The surface that the binder covers on YabA, a DNA replication initiation control protein from Bacilli, runs along a long helix, where a stripe of leucines, valines and isoleucines is edged by polar and charged side chains. The binder is a helical miniprotein of 81 residues. All structures and binding effects here are predictions from computer-built interfaces, not measurements.

Target sequence: MDQQRIAMRVQLLQERIEQLQSELQELLLVVHDLATENQRLSLENAHLHERARKYIDKQPTVEGEAMHYLRQLYEEGFHICNVNYGSLRKGDCLFCLQGLERV

Starting binder: SMSRAERERRIAELLIEYIRLGLQLIEVFGQILEAYNRVQSAPKGSPEARAALAEIERLFQEEERIQAEMDRVMAEIRRLQ

The predicted pose of the binder on its target:
């Protein structure tokens, strides 16, 4: 593969990364809906969200989107903290609120 | 036939797998960007530049493999809906 073709594909990668990250964020919401109906999946969902958040934080172009996603989940009644991620809240959670304050 | 609860559980498992593959794909994209920086930083035609270009080619093949698997997983999700 010559360097000119590689450069063209690399130029398009940033746009593909953003599109894929947006798609994965939407699918995490779908998994949350299914997980609230099946509590067996809630731990696996929390691990996926934590991994996605860490990877998104390494990509400067999506940092703001990760914060908006977490606020939306919290507003919809979900835990976003590492301990209870993906479970429905019974009220405000100090661990979640600390995460939203620091990020 | 599969019950509604059983179908929903299977779809959730497939979505989790799709997301895991998507995270791997994002990591591959980052590795391509890092390898491309090495191509640009190395003297033209150097062993370092050639090694980085070979790595990019390998990573594009890995990208295609992961994308094909993601497509298969999504097709199965659609079949279950």
């Amino acid at each position: 593969m010559d360097q000119q073709r590689i450069a063209m594909r690399v130029q398009l990668l940033q746009e593909r990364i953003e599109q894929l990250q947006s798609e994965l964020q939407e699918l995490l919401l779908v998994v949350h809906d299914l997980a609230t109906e099946n509590q067996r999946l809630s731990l696996e969902n929390a691990h996926l969200h934590e991994r996605a958040r860490k990877y998104i934080d390494k990509q400067p172009t999506v940092e703001g989107e990760a914060m908006h996603y977490l606020r939306q989940l919290y507003e919809e009644g979900f835990h976003i903290c590492n301990v209870n991620y993906g479970s429905l809240r019974k009220g405000d959670c100090l661990f979640c609120l600390q995460g939203l304050e620091r990020v | 036939s599969m019950s509604r609860a059983e179908r929903e559980r299977r779809i959730a498992e497939l979505l989790i797998e799709y997301i895991r593959l998507g995270l791997q794909l994002i990591e591959v994209f980052g590795q391509i960007l890092e390898a491309y920086n090495r191509v640009q930083s190395a003297p033209k035609g150097s062993p370092e530049a050639r090694a980085a270009l070979a790595e990019i080619e390998r990573l594009f093949q890995e990208e295609e493999r992961i994308q094909a698997e993601m497509d298969r997983v999504m097709a199965e999700i659609r079949r279950l809906q």

At the outset, the binder's first helix lays L15, I19, F29 and Y36 along the stripe, which stretches from target I6 to L34. Its second helix adds F60 and E63 near target R9. Each candidate carries several replacements in the binder and is compared with the reference, the best design so far.

With L23R/Q24R, predicted affinity rises. Binder L23 only grazes target L24, whereas R23 forms a salt bridge with target E76, hydrogen-bonds to its backbone and lies against target F78 and L88. Arginine suits such a spot, with a long stem for packing and a charged tip for the acid. Position 24 has no stable contact either way, so R23 is the likelier cause. This candidate becomes the reference.

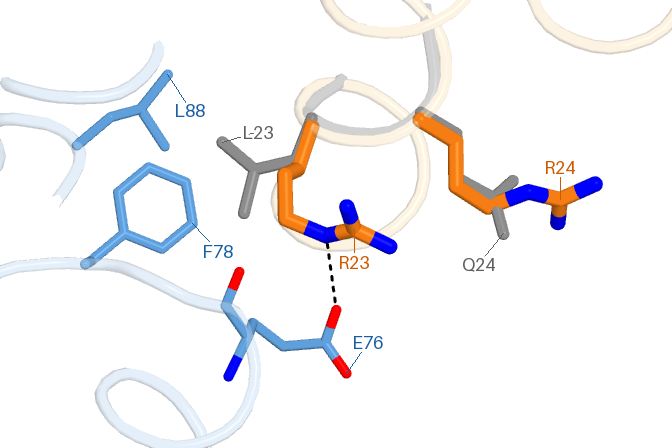
L23R/Q24R near target E76, F78 and L88, with the old binder laid onto the new pose; in close-ups, old side chains are gray, new ones orange and target residues blue. These views use one predicted model apiece and draw its polar contacts as dashes; the description keeps to bonds found in a majority of the models.

I11L/A12I/F29I improves predicted binding. Binder L11 settles on target L34, which I11 hardly reaches, and the larger I12 adds target A35 to the alanine's contacts with L34 and Y69. Binder I29 keeps target L13 and I17 while giving up R16. A closer aliphatic fit along the stripe may explain the gain, and all three replacements pass into the reference.

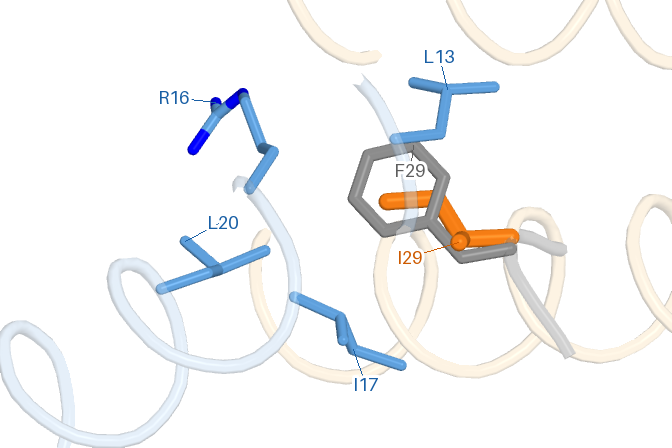
F29I beside target L13, R16, I17 and L20.

Predicted affinity falls with R9F/L15F/L25E/I32L. Binder F15 spreads from target V31 onto L27, V30 and L34, and binder E25 pairs with target R16. However, F9 trades a salt bridge to target E65 for packing, binder L32 slips away from target L13, and binder L11 loses target L34. The new contacts apparently fail to repay these losses, and the reference stands.

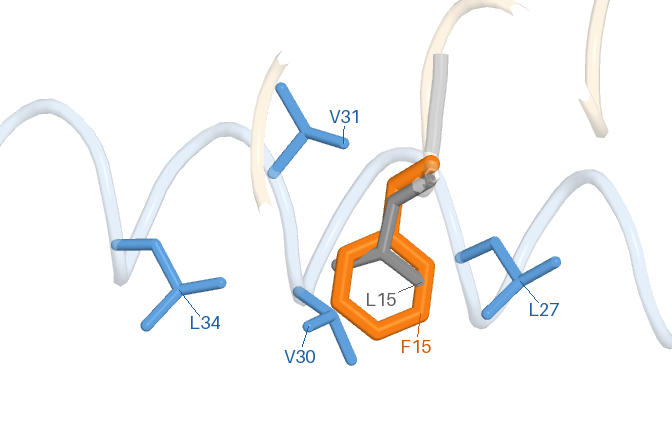
L15F against target L27, V30, V31 and L34.

R9N/L11Y/I16V/E64D leaves predicted binding essentially unchanged. Each new side chain does much the same job as the old one. Binder N9 hydrogen-bonds to target E65 in place of the salt bridge, Y11 covers target L34, V16 holds target V31 and Y69, and D64 still pairs with target R9. None is carried forward.

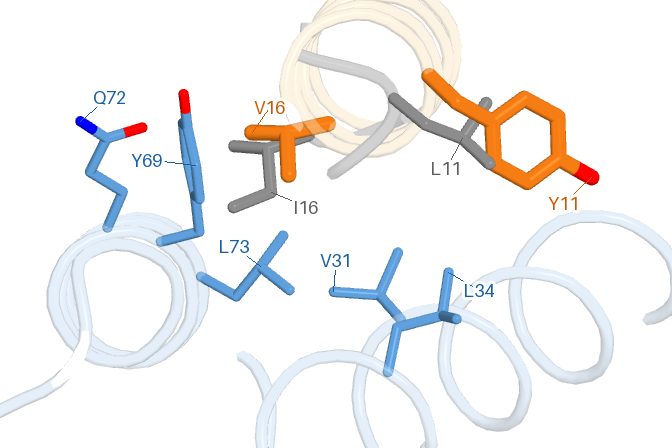
I16V and L11Y among target V31, L34, Y69, Q72 and L73.

For A5D/L25A/I29L/F60R, predicted affinity falls steeply, and the binder can no longer be placed with confidence. In the reference, binder L25 covers target L20, I29 meets target L13 and I17, and F60 rests on target I6, R9 and L13. Shrinking position 25 and putting a positive charge near target R9 are plausible liabilities, but the cause cannot be traced without a reliable pose.

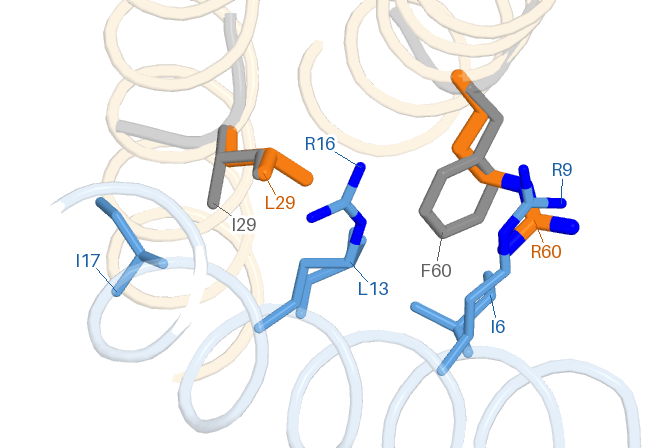
I29L and F60R near target I6, R9, L13, R16 and I17, with the variant laid onto the earlier design's pose.

Predicted binding is greatly reduced by R9Q/I19P/R23Q. Binder I19 nestles among target L27, L28, L73 and F78, but proline retains only L28. Proline also lacks the backbone NH that a helix needs, so it may distort the binding face. The glutamines lose the arginines' salt bridges to target E65 and E76, and the candidate is dropped.

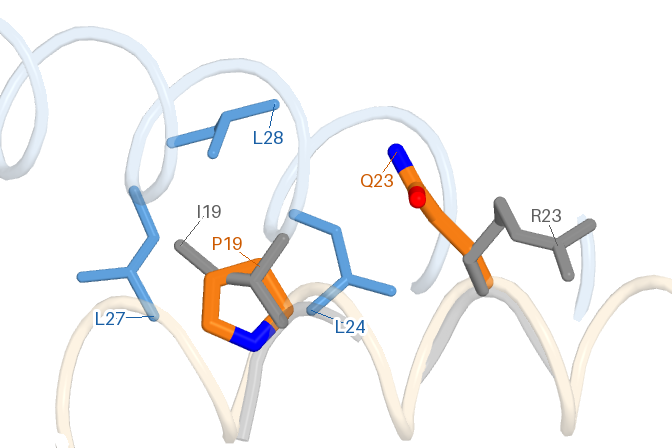
I19P and R23Q near target L24, L27 and L28, with the old binder laid onto the new pose.

R9Q/R20I/E64D makes no appreciable difference to predicted affinity. Binder Q9 again lets go of target E65, and I20 exchanges a salt bridge with target E76 for packing on Q72 and E76. Binder D64 keeps its pairing with target R9. The lost salt bridges seem dispensable here, which suggests that R9Q is not the main problem in the previous candidate. The reference stays.

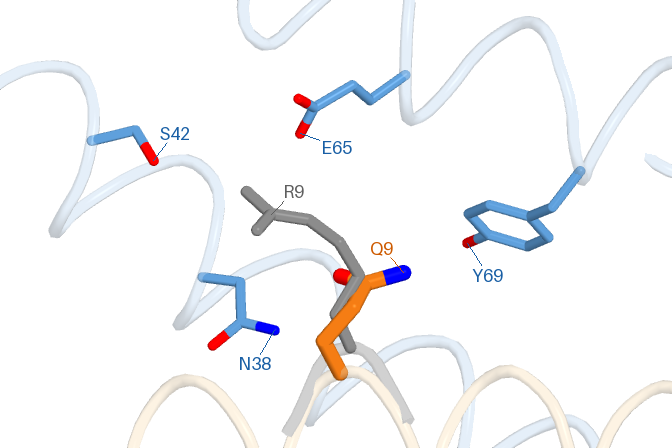
R9Q near target N38, S42, E65 and Y69.

The candidate I16F/R23I/I26M lowers predicted affinity, and the binder shifts on the target. Binder F16 leaves target Y69 for F78, Y85 and G86, while I23 abandons target E76 for A66, Y69 and L70. Binder M26 keeps target L20 but loses I17, Q21 and L88. The added hydrophobic contacts seem to belong to a less favorable arrangement, which is not kept.

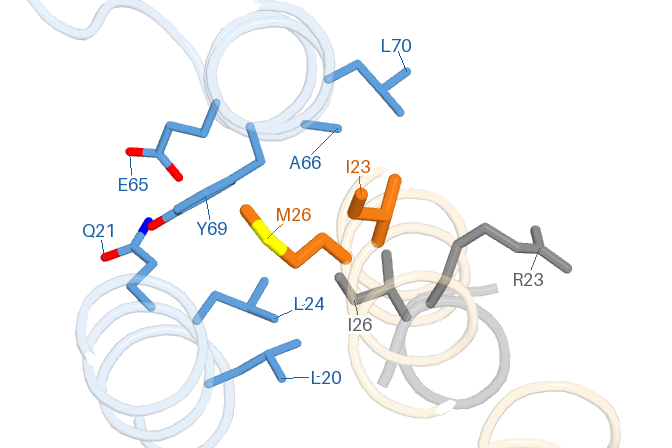
I26M and R23I with target L20, Q21, L24, E65, A66, Y69 and L70.

R9K/L11M/I16Q also reduces predicted binding. Binder K9 keeps the charge but not the link to target E65, and M11 does not hold target L34. The polar Q16 retains target V31 but loses Y69, as does binder I12. Since position 9 can give up its salt bridge at little predicted cost, thinner hydrophobic packing is the more likely explanation.

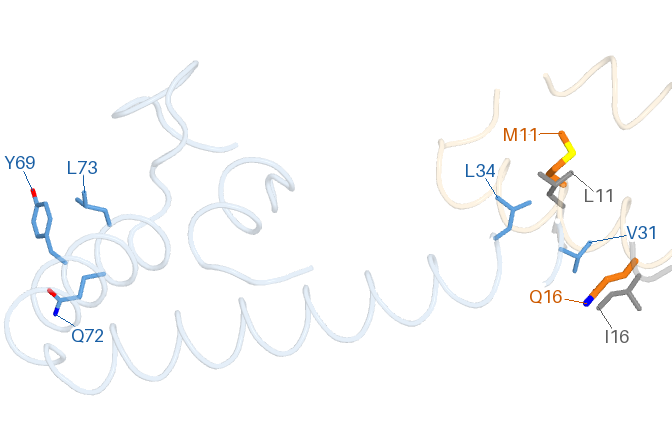
I16Q and L11M among target V31, L34, Y69, Q72 and L73.

A large fall in predicted affinity follows I19K/G22W/I29E/E63Y, and no dependable pose emerges. Charges replace binder I19 and I29, both of which sit on hydrophobic target residues, while tryptophan needs far more room than glycine beside target L20 and L24. Tyrosine also removes the acid that pairs with target R9. Any of these could contribute.

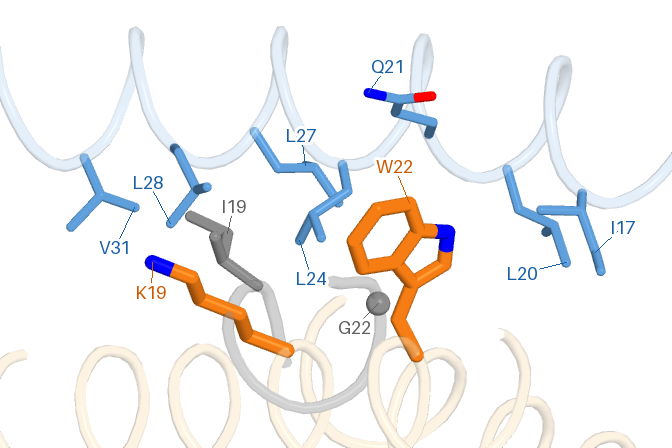
I19K and G22W near target I17, L20, Q21, L24, L27, L28 and V31.

With R23S/F60L, predicted binding holds about level. Binder S23 still touches target F78 but loses the bonds to E76, and L60 moves from target I6, R9 and L13 to M1. The contacts do not explain why so much can go at so little cost, but the result warns against treating R23 or F60 as indispensable. The reference keeps both.

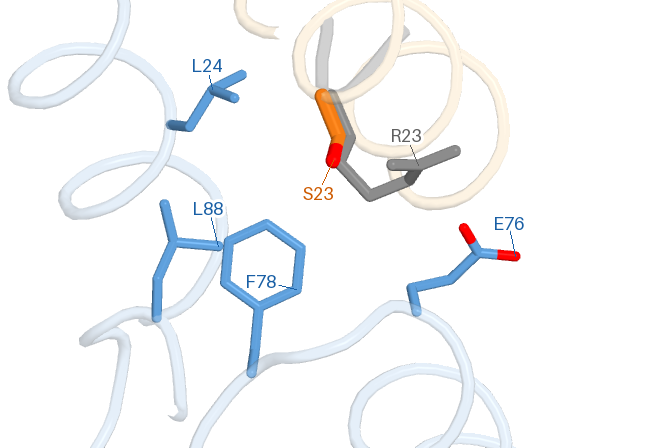
R23S near target L24, E76, F78 and L88.

Predicted affinity is likewise unchanged for I26M/F60Q. Binder M26 preserves the packing on target L20, Q21 and L88, losing I17, while Q60 has no lasting partner. New packing by binder L33 on target V10 and L13 may compensate. Methionine thus looks tolerable at position 26, though it is not adopted.

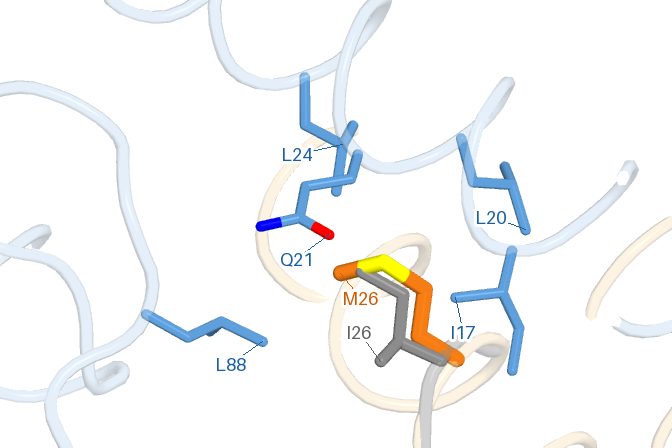
I26M among target I17, L20, Q21, L24 and L88.

I19E/R23H/I26L/E63M brings predicted affinity down. Binder E19 and H23 both hydrogen-bond to target Y85, but position 19 loses its hydrophobic cluster and position 23 loses target E76. Binder L26 trades target L88 for G86, and M63 keeps target L13 without the salt bridge to R9. The new hydrogen bonds may not cover the cost of bringing an acid into a greasy site.

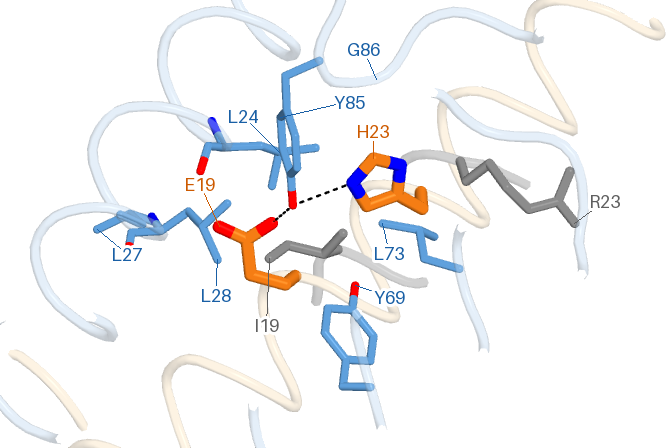
I19E and R23H with target L24, L27, L28, Y69, L73, Y85 and G86.

Under L15F/R23N/L33F/F60Y, predicted binding is reduced. Binder F15 again spreads across the stripe, and F33 extends from target Q14 to V10, L13 and I17. Meanwhile N23 loses target E76, and Y60 leaves target I6 and L13. Binder L11 once more comes off target L34, perhaps crowded out by the ring at position 15. The reference is retained.

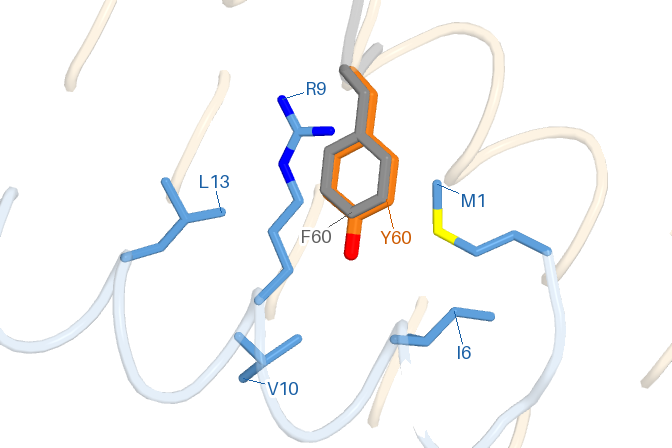
F60Y near target M1, I6, R9, V10 and L13.

Y18L/E57V/E63V causes a sharp drop in predicted affinity. Binder Y18 packs on target L24 and L27 and hydrogen-bonds to E23, whereas leucine has no hydroxyl and only brushes the two leucines. Binder V63 loses target R9 and L13, and V57 picks up only target M1. Removing mixed polar and hydrophobic contacts from both helices probably accounts for the drop, though their shares are unknown.

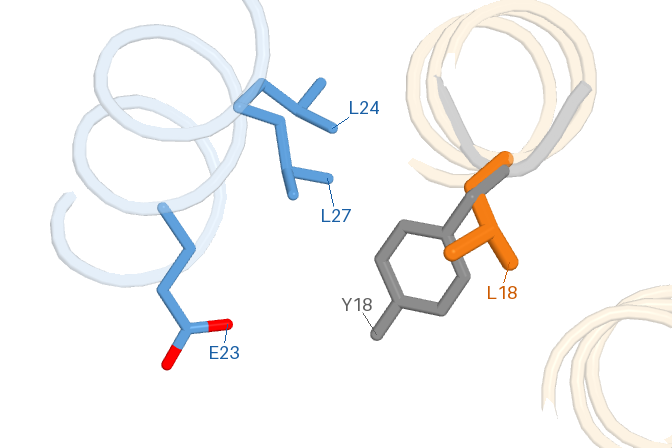
Y18L beside target E23, L24 and L27.

Predicted affinity declines with R20E/R23Y. Both binder arginines pair with target E76 in the reference. Now E20 has no stable partner and Y23 turns to target L24, while binder I12 and I16 lose target Y69. Either salt bridge can go in other candidates without a predicted penalty, so the trouble may lie in placing an acid near target E76 or in the lost packing.

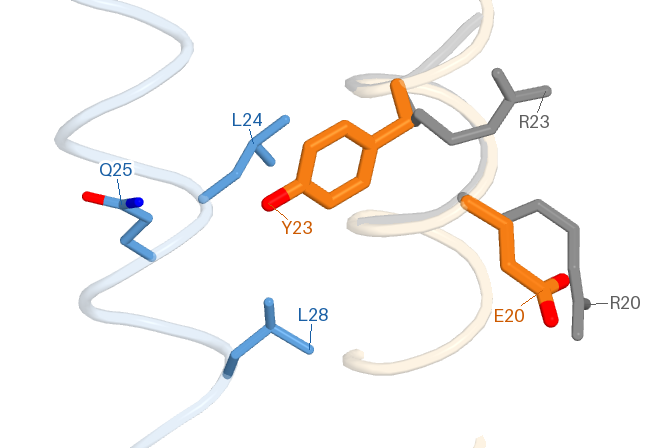
R23Y and R20E near target L24, Q25 and L28, with the old binder laid onto the new pose.

For L15M/I56F/M70E, predicted binding is reduced. Binder M15 adds target V30 to V31, F56 adds target V10 to I6, and E70 gives up a marginal contact with target L20. Elsewhere, binder L11 loses target L34, Y36 loses target A7, and E63 switches from target R9 to R16. The enlarged side chains may displace their neighbors, although the contacts single out no cause.

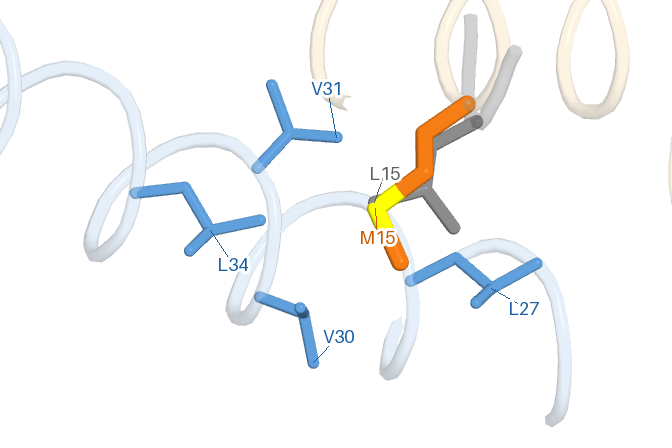
L15M against target L27, V30, V31 and L34.

A5K/E8N/R20I/L33T raises predicted affinity. Binder A5 and E8 scarcely reach target N38, but K5 hydrogen-bonds to target N38 and S42, and N8 to target E37 and N38 while also packing on L34. Binder T33 turns a packing contact with target Q14 into a hydrogen bond, and I20 rests on target E76 without the salt bridge. R20I also appears in a neutral candidate, so the new hydrogen bonds are the likelier source of the gain. All four replacements are kept.

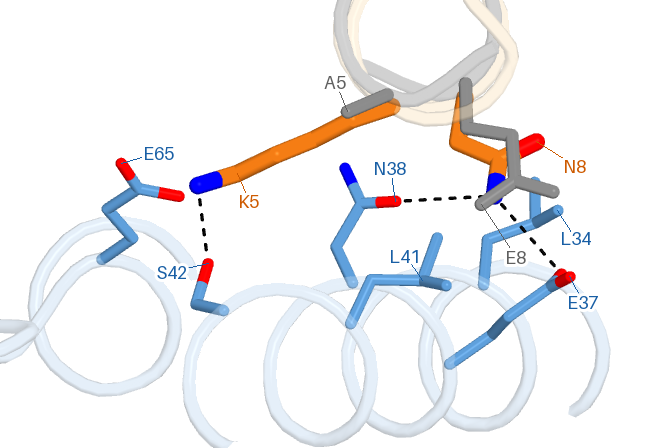
E8N and A5K with target L34, E37, N38, L41, S42 and E65.

This candidate is the best overall, with a confidently modelled interface and predicted binding far better than at the start. It combines L23R/Q24R, I11L/A12I/F29I and A5K/E8N/R20I/L33T.

Final binder: SMSRKERNRRLIELLIEYIILGRRLIEVIGQITEAYNRVQSAPKGSPEARAALAEIERLFQEEERIQAEMDRVMAEIRRLQ

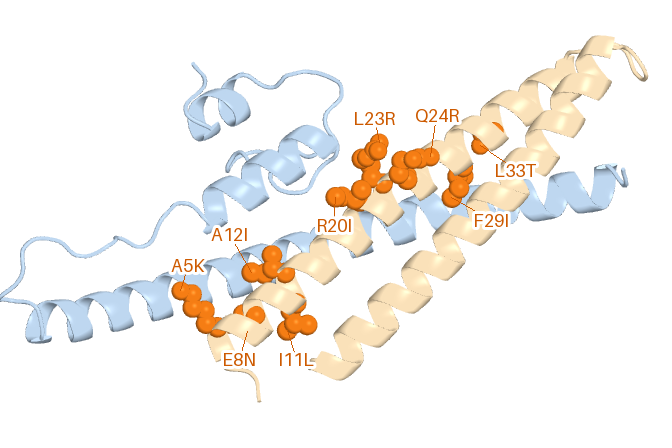
The whole final complex, with the target pale blue, the binder pale orange and side chains that differ from the start as orange spheres.

The predictions favor a binder that covers YabA's hydrophobic stripe mainly with medium-sized aliphatic side chains. Binder L11, I12, L15, I16 and I19 cover the stretch from target L27 to A35, also reaching Y69 and F78. Binder L25, I26 and I29 cover target L13 to L20, and Y36, I56 and F60 meet the end around target I6. Since replacements always come in groups, preferences at single positions remain inferences.

Along the edges, the predictions favor side chains that can both pack and make polar bonds: binder K5 and N8 around target N38, Y18 at target E23, T33 at target Q14, E63 at target R9, and R23 at target E76. Serine at position 23 appears tolerable, and binder positions 9, 20, 60 and 64 allow some variation.

They argue against proline or a charge at binder position 19, phenylalanine or methionine at 15, and phenylalanine or glutamine at 16. More tentatively, they discourage acids at 20 and 29, bulk at 22, arginine at 60, and giving up Y18 or E63. Touching more of this target does not by itself improve predicted binding, especially when neighboring side chains lose their packing.